# Reshaping a minibinder against a phage tail assembly protein

Target, a phage tail assembly protein from Brevundimonas (possibly one domain of it): MTKASDQAPATDTPNEAVPSTSSAEKPRSGVDKTGRPWALVTLDNPLERGGDKIVDVTVRKPKGGDLRGAKLTDLYSADVVAMSIVLPRITEPMIHRQEFMDMDGEDIAQLAGEVINFLLTKSQRREASLAE

Starting binder, a 74-residue minibinder: QDYDELAKTNPKVRFAVRLLFPLYDQGANIFKDPSKAAVKVFKRILSRNGIDFSDEEVAEIIDYALEEYEKRQQ

In silico complex, binder last:
Amino acid sequence: MTKASDQAPATDTPNEAVPSTSSAEKPRSGVDKTGRPWALVTLDNPLERGGDKIVDVTVRKPKGGDLRGAKLTDLYSADVVAMSIVLPRITEPMIHRQEFMDMDGEDIAQLAGEVINFLLTKSQRREASLAE
Amino acid sequence: QDYDELAKTNPKVRFAVRLLFPLYDQGANIFKDPSKAAVKVFKRILSRNGIDFSDEEVAEIIDYALEEYEKRQQ
Repeated sequence: MTKASDQAPATDTPNEAVPSTSSAEKPRSGVDKTGRPWALVTLDNPLERGGDKIVDVTVRKPKGGDLRGAKLTDLYSADVVAMSIVLPRITEPMIHRQEFMDMDGEDIAQLAGEVINFLLTKSQRREASLAE
Repeated sequence: QDYDELAKTNPKVRFAVRLLFPLYDQGANIFKDPSKAAVKVFKRILSRNGIDFSDEEVAEIIDYALEEYEKRQQ
């Protein structure tokens, strides 16, 4: 569904004054300078914030403090309440809880999937890969 | 689709089916039914692991994986 061409956020319609694209080869996941893994989520429905649109959100791998107040079983089930506790602590730009509660379910699913992906252990992934 | 056969012959199907097992172990009840939400969340997980299936395929994989998981609990 990507067609790189001209316009923010940015479909390739030639109808905006906003620059159409910057460098397109931005990585979509990685590890930051402190060794913390992150993943980029492009929202299907950008957040509107005081005249700004937030399209891309970075989700960082949660640490124990980020999980405070949420049960792991709820997070593994993509529970909306548990995700609303954790996601503001691990998103850049920060998604405020009120914004999350108004977010489209498709975008909630993208963000929840990244959190669950970070919670899966190497042992759990190895089990899936060795299943023969 | 015969998922018993696909899980033997298609490494991506096998990985997807087996990735659900630890989720079930962790109590991830959302994935015990291929609802629209479950499909979307699992598709995101699979995509991050380099696997792209259609919504219909993901739903079928979820159903099949639950059956396989329950057999293994016996």

The binder's second helix lies against the target from L120 to A131 and reaches target Y76. The following loop meets target Y76, S77 and I116, while the third helix runs along the target helix spanning E106 to N117.

Structures and outcomes alike are computed rather than measured, with each effect resting on a prediction of the interface. Each round makes one mutation in the running best, at first the starting binder, and only improvements are carried forward.

## The loop and third helix

Round 1. Binder F31, in the loop, rests against target I116. What is the expected affinity change for F31→Y?

Result: A large decrease. The tyrosine leaves target I116 and hydrogen-bonds to the backbone of target Y76, while binder N29 and I30 lose their backbone bonds to target S77. Accommodating the added hydroxyl probably unseats the loop.

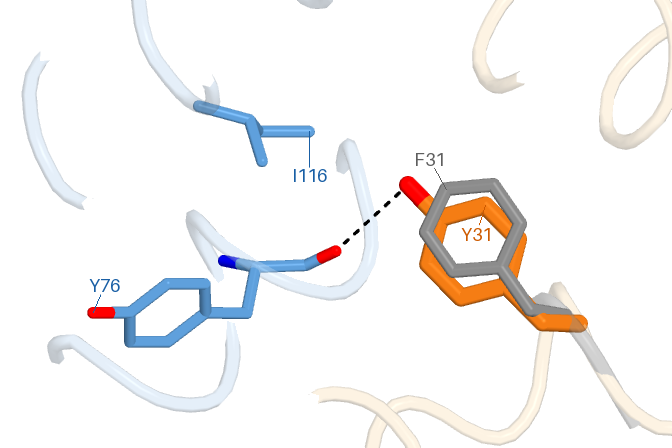
F31→Y, with the old side chain in gray, the new one in orange, and target Y76 and I116 in blue. Only one of the repeated predictions is pictured each time, with dashes for its possible hydrogen bonds; the text counts only contacts that most of the models share.

Round 2. Binder A28, also in the loop, touches target Y76. Would A28→T strengthen the predicted grip?

Result: No, it weakens it greatly. The threonine gives up target Y76, and its backbone bonds to target S77 in place of binder N29 and I30. Binder L23 also loses target L120. A side chain that branches close to the backbone may suit this loop poorly.

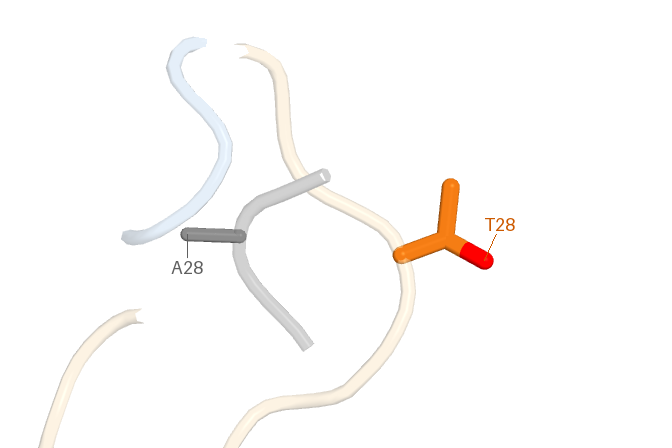
A28→T, with the old binder laid onto the new pose and no target residue near enough to draw.

Round 3. In the third helix, binder I45 sits against target G113 and I116. Is the I45→T variant predicted to be a poorer binder than the running best?

Result: Yes, a poorer binder. Threonine hydrogen-bonds to the backbone of target G113 and touches target N117, but no longer reaches I116. The polar bond apparently does not repay the lost hydrophobic contact.

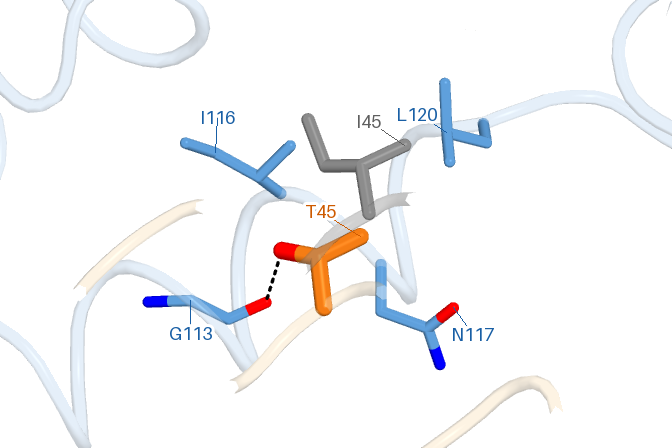
I45→T beside target G113, I116, N117 and L120.

Round 4. Binder R48 forms a salt bridge with target E114, touches target N117 and bonds to the backbone of target R28 and L40. How is affinity expected to change with R48→D?

Result: It decreases. The short aspartate keeps none of these interactions and puts a negative charge near target E114, so attraction likely turns into repulsion.

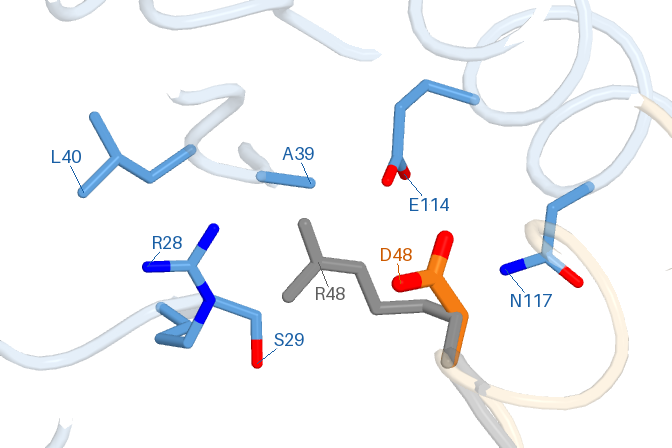
R48→D with nearby target residues, including R28, L40, E114 and N117.

Round 5. Would R48→N, which swaps that same salt-bridging arginine for a neutral amide, tighten the modelled hold?

Result: No, it loosens it sharply. Asparagine hydrogen-bonds to target E114 and touches target N117, but probably lacks the charge and reach to replace arginine. The contacts do not explain why the loss is larger than with aspartate.

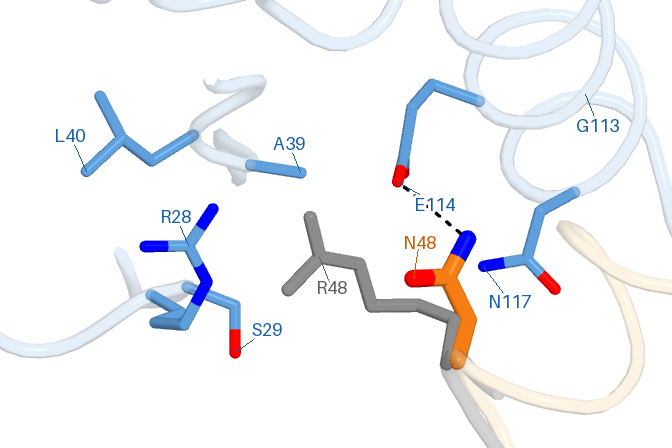
R48→N among target residues including R28, L40, E114 and N117.

## The second helix and the target's E114 patch

Round 6. Binder P22, in the second helix, lies against target Q124. Does P22→V make a poorer predicted binder than the running best?

Result: No, a better one, and it becomes the running best. Valine keeps target Q124 and adds E127, while binder R18 gains bonds to the backbone of target E127 and L130. Some contacts lapse, including binder L23 with target L120. Valine has the backbone NH that proline lacks, which may let the helix settle more favorably.

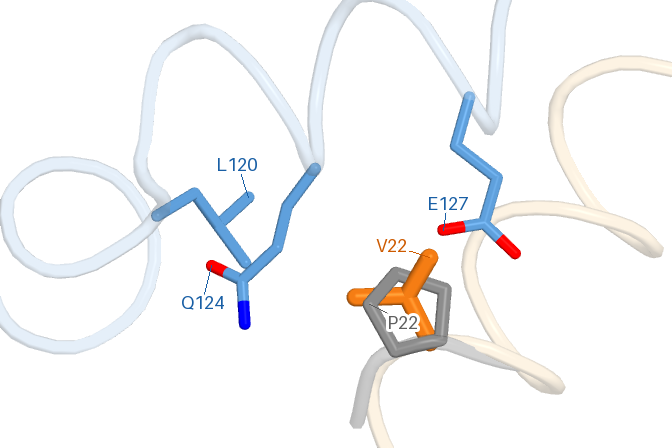
P22→V facing target L120, Q124 and E127.

Round 7. With V22 now in place, binder L19 nestles against target L120 and A128. What is the expected effect of L19→W on affinity?

Result: A large decrease. Tryptophan touches the same residues, but its neighbors rearrange. Despite some gains, binder R18 loses its bond to target E127, binder L23 leaves target Y76, and binder I30 loses its bond to target S77. The ring is probably too bulky for this space.

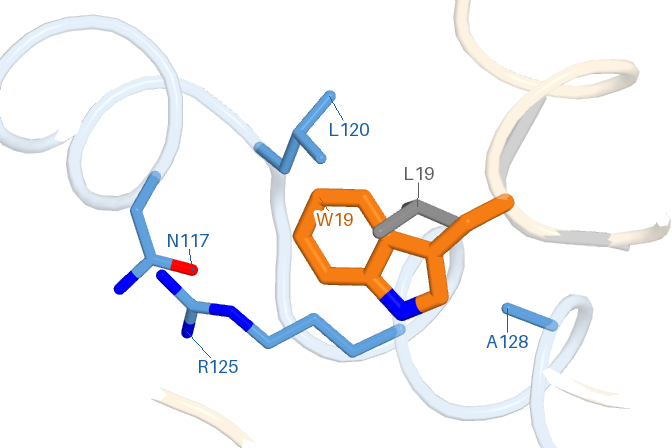
L19→W with target N117, L120, R125 and A128.

Round 8. Binder Q26 leans on target Y76 at the end of the second helix. Is Q26→R predicted to strengthen the grip?

Result: No, it weakens it. Arginine still meets target Y76, and binder G27 gains a backbone bond to target S77. However, binder R18 loses its bond to target E127 and binder R48 leaves target N117, suggesting that the cost arises elsewhere in the interface.

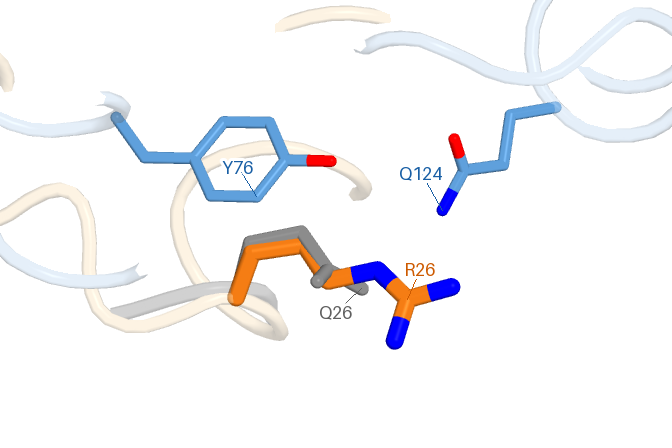
Q26→R near target Y76 and Q124.

Round 9. In the third helix, binder R44 hydrogen-bonds to target Q110, covers target G113 and forms a salt bridge with target E114. Is R44→N a poorer binder in the prediction?

Result: No, an equivalent one, so R44 stays. Asparagine touches only target Q110, while binder K40 regains target E106 and binder R14 bonds to the backbone of target A131. Either those gains compensate or this salt bridge contributes little.

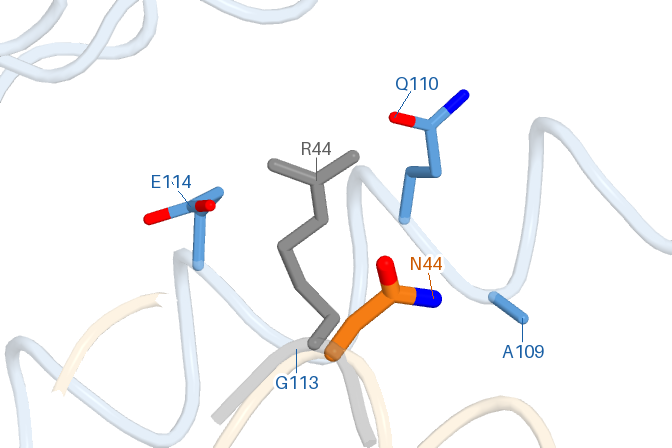
R44→N alongside target A109, Q110, G113 and E114.

Round 10. L19→F puts a phenyl ring where the binder's leucine meets target L120 and A128. What change in affinity is expected?

Result: A decrease. Phenylalanine keeps those partners, but binder L23 again loses target Y76. The penalty is milder than with the larger tryptophan, which fits the idea of a space sized for leucine.

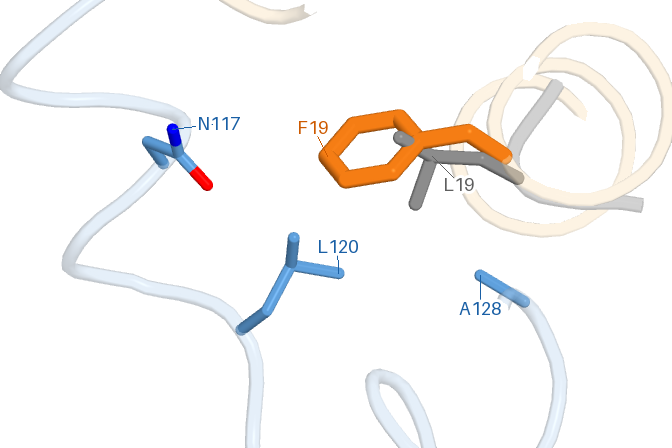
L19→F beside target N117, L120 and A128.

Round 11. In the running best, binder R48 pairs with target E114, bonds to the backbone of target L40 and touches target N117. Would R48→Y improve the computed grip?

Result: No, it weakens it greatly. Tyrosine lies against target A39 and N117, with neither the salt bridge nor the backbone bond. Aromatic contact seems a poor substitute for those polar links.

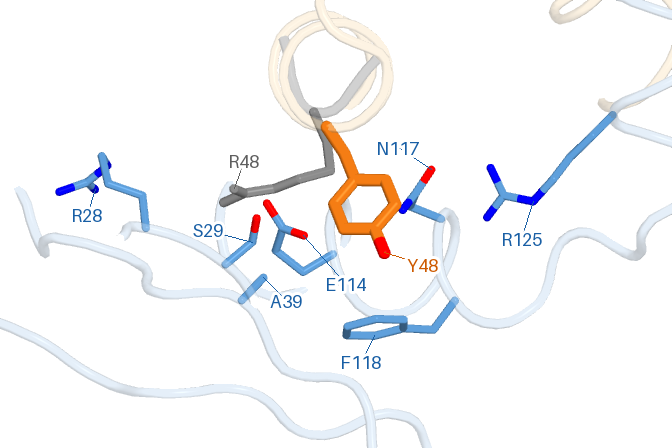
R48→Y amid target residues including A39, E114 and N117.

## From the target's C-terminal end to Y76

Round 12. Binder R18 bonds to the backbone of target E127 and L130 and touches target A128 and L130. Is R18→K predicted to bind less well than the running best?

Result: No, about equally well, and R18 is kept. Lysine bonds to the backbone of target L130 and E132 and contacts target A128 and E132. Either long, positive side chain seems able to donate hydrogen bonds to this stretch.

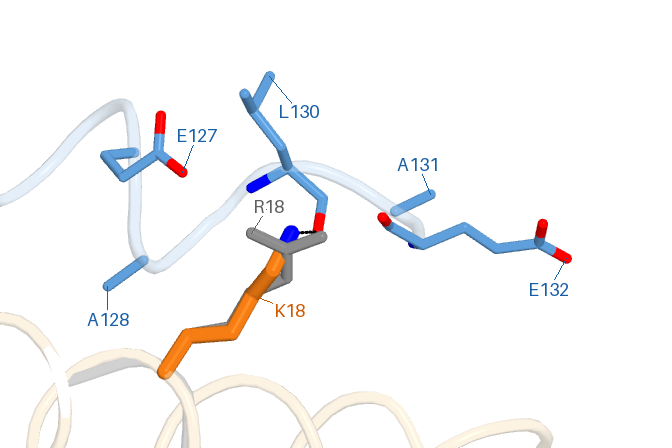
R18→K with target E127, A128, L130, A131 and E132.

Round 13. F31→V shrinks the binder loop residue that reaches target I116. What happens to the expected affinity?

Result: It decreases. Valine makes no lasting contact with the target, and binder I30 loses its backbone bond to target S77. Taken with the tyrosine variant, this suggests that the position needs both length and a nonpolar tip.

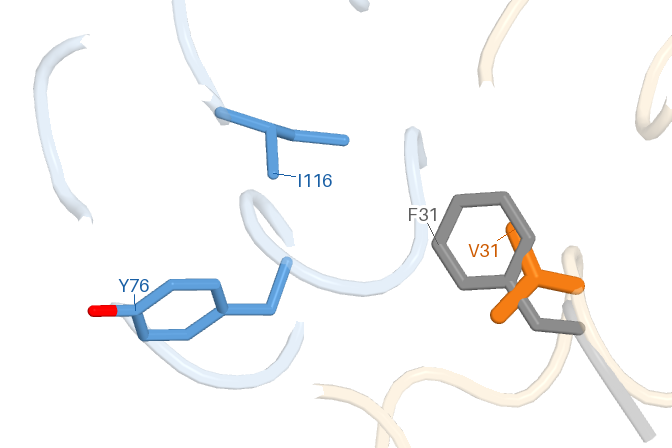
F31→V shown with target Y76 and I116.

Round 14. Binder L23, in the second helix, touches target Y76. Would L23→Y give a firmer predicted hold?

Result: No, a weaker one. Tyrosine keeps target Y76, adds I116 and L120, and bonds to the backbone of target I116. Yet binder R18 loses its bond to target L130, binder I30 its bond to target S77, and binder R48 its contact with target N117. The larger ring may gain locally while displacing its neighbors.

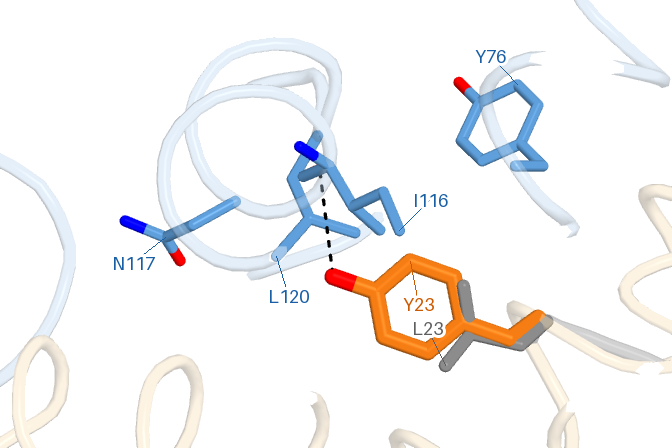
L23→Y among target Y76, I116, N117 and L120.

Round 15. R18→M puts an uncharged side chain where the binder bonds to the backbone of target E127 and L130. Is this variant modelled as a poorer binder?

Result: Yes, a poorer binder. Methionine retains only the contact with target A128. Since lysine is tolerated, the likely requirement is a positive hydrogen-bond donor, which length alone cannot replace.

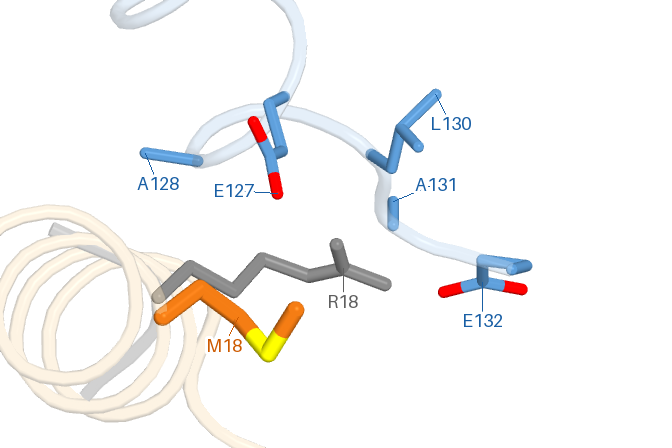
R18→M near target E127, A128, L130, A131 and E132.

Round 16. A28→E adds length and negative charge where the binder's alanine meets target Y76. What is the expected affinity change?

Result: None to speak of, so A28 stays. Glutamate only grazes target T73, Y76 and S77. The loop loses its backbone bonds to target S77, but binder I30 now pairs backbone to backbone with target Y76. That replacement bond, absent with threonine, may explain why this mutation is tolerated.

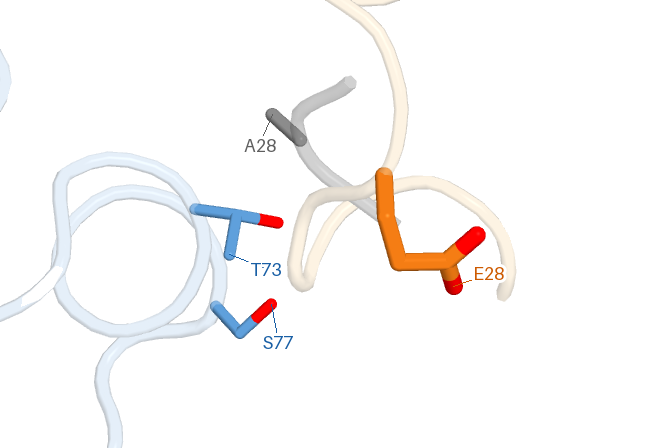
A28→E near target T73 and S77, with the old binder laid onto the new pose.

## The arginines of the two contacting helices

Round 17. R48→F places a nonpolar ring where the binder engages target L40, E114 and N117. Would it strengthen predicted binding?

Result: No, it weakens it. Like tyrosine, phenylalanine contacts only target A39 and N117. Every replacement tried here sacrifices the salt bridge and the bonding to the target backbone, which is the likely shared cost.

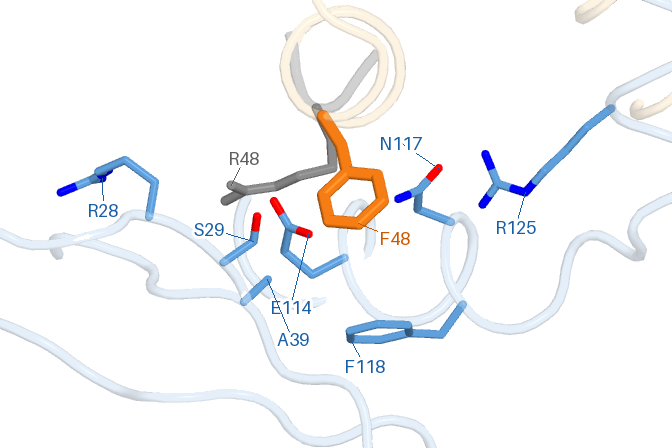
R48→F with surrounding target residues, including A39, E114 and N117.

Round 18. Binder R14, early in the second helix, touches target A131. Is R14→S expected to be a poorer binder than the running best?

Result: No, an equivalent one, and R14 remains. Serine merely brushes target A128, suggesting that the arginine's contact at this edge contributes little.

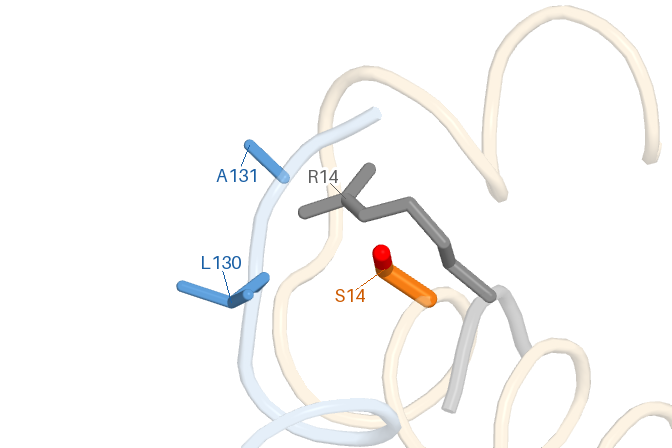
R14→S shown with target L130 and A131.

Round 19. Binder R44 spans target Q110, G113 and E114, with a hydrogen bond to the first and a salt bridge to the last. Would R44→Y strengthen the modelled grip?

Result: Yes, it strengthens it, and the variant becomes the running best. Tyrosine covers the same residues and hydrogen-bonds to target E114. Binder N49 gains a bond to target R125, although binder R48 leaves target N117. Glycine has no side chain, so the surface at target G113 may suit a flat ring, offering a fit that neither flexible arginine nor short asparagine achieves.

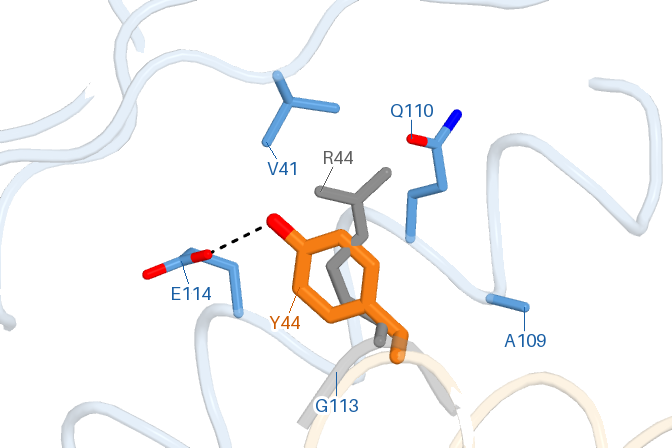
R44→Y with target V41, A109, Q110, G113 and E114.

## The whole interface

The overall best design carries P22→V and R44→Y. Its predicted binding is far better than that of the starting binder, and its interface is modelled with confidence.

Final binder: QDYDELAKTNPKVRFAVRLLFVLYDQGANIFKDPSKAAVKVFKYILSRNGIDFSDEEVAEIIDYALEEYEKRQQ

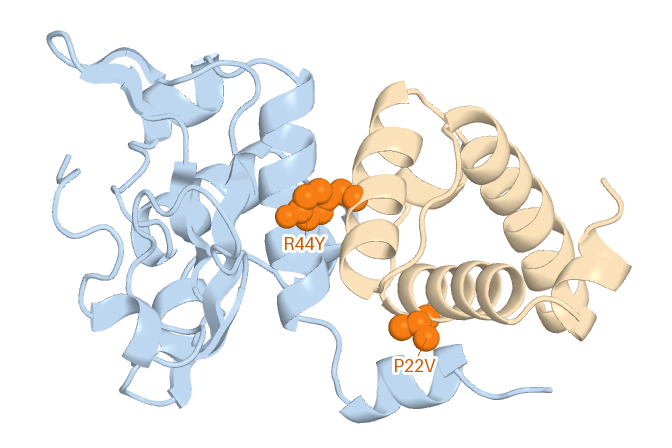
The final complex, with the target in pale blue, the binder in pale orange and the changed side chains, V22 and Y44, as orange spheres.

What does this target want from a binder? The predictions favor closely fitted nonpolar side chains: binder L19 against target L120 and A128, binder L23 against target Y76, and binder F31 and I45 against target I116. They disfavor aromatic rings at binder positions 19 and 23, a shorter or hydroxyl-tipped residue at 31, and a small polar one at 45. At binder position 22 they prefer valine to proline.

Around these, the predictions favor arginine at binder position 48, paired with target E114, over any acidic, amide or aromatic replacement tried. Binder position 18 does best with arginine or lysine reaching the target's C-terminal backbone. Charge appears dispensable at binder positions 14 and 44, and at 44 the preference is for a tyrosine lying across target Q110, G113 and E114.

Near target Y76 and S77, the predictions favor glutamine over arginine at binder position 26, and alanine or glutamate over threonine at 28. Throughout, they caution against judging a side chain by its own new contacts, since these can come at the expense of bonds elsewhere in the interface.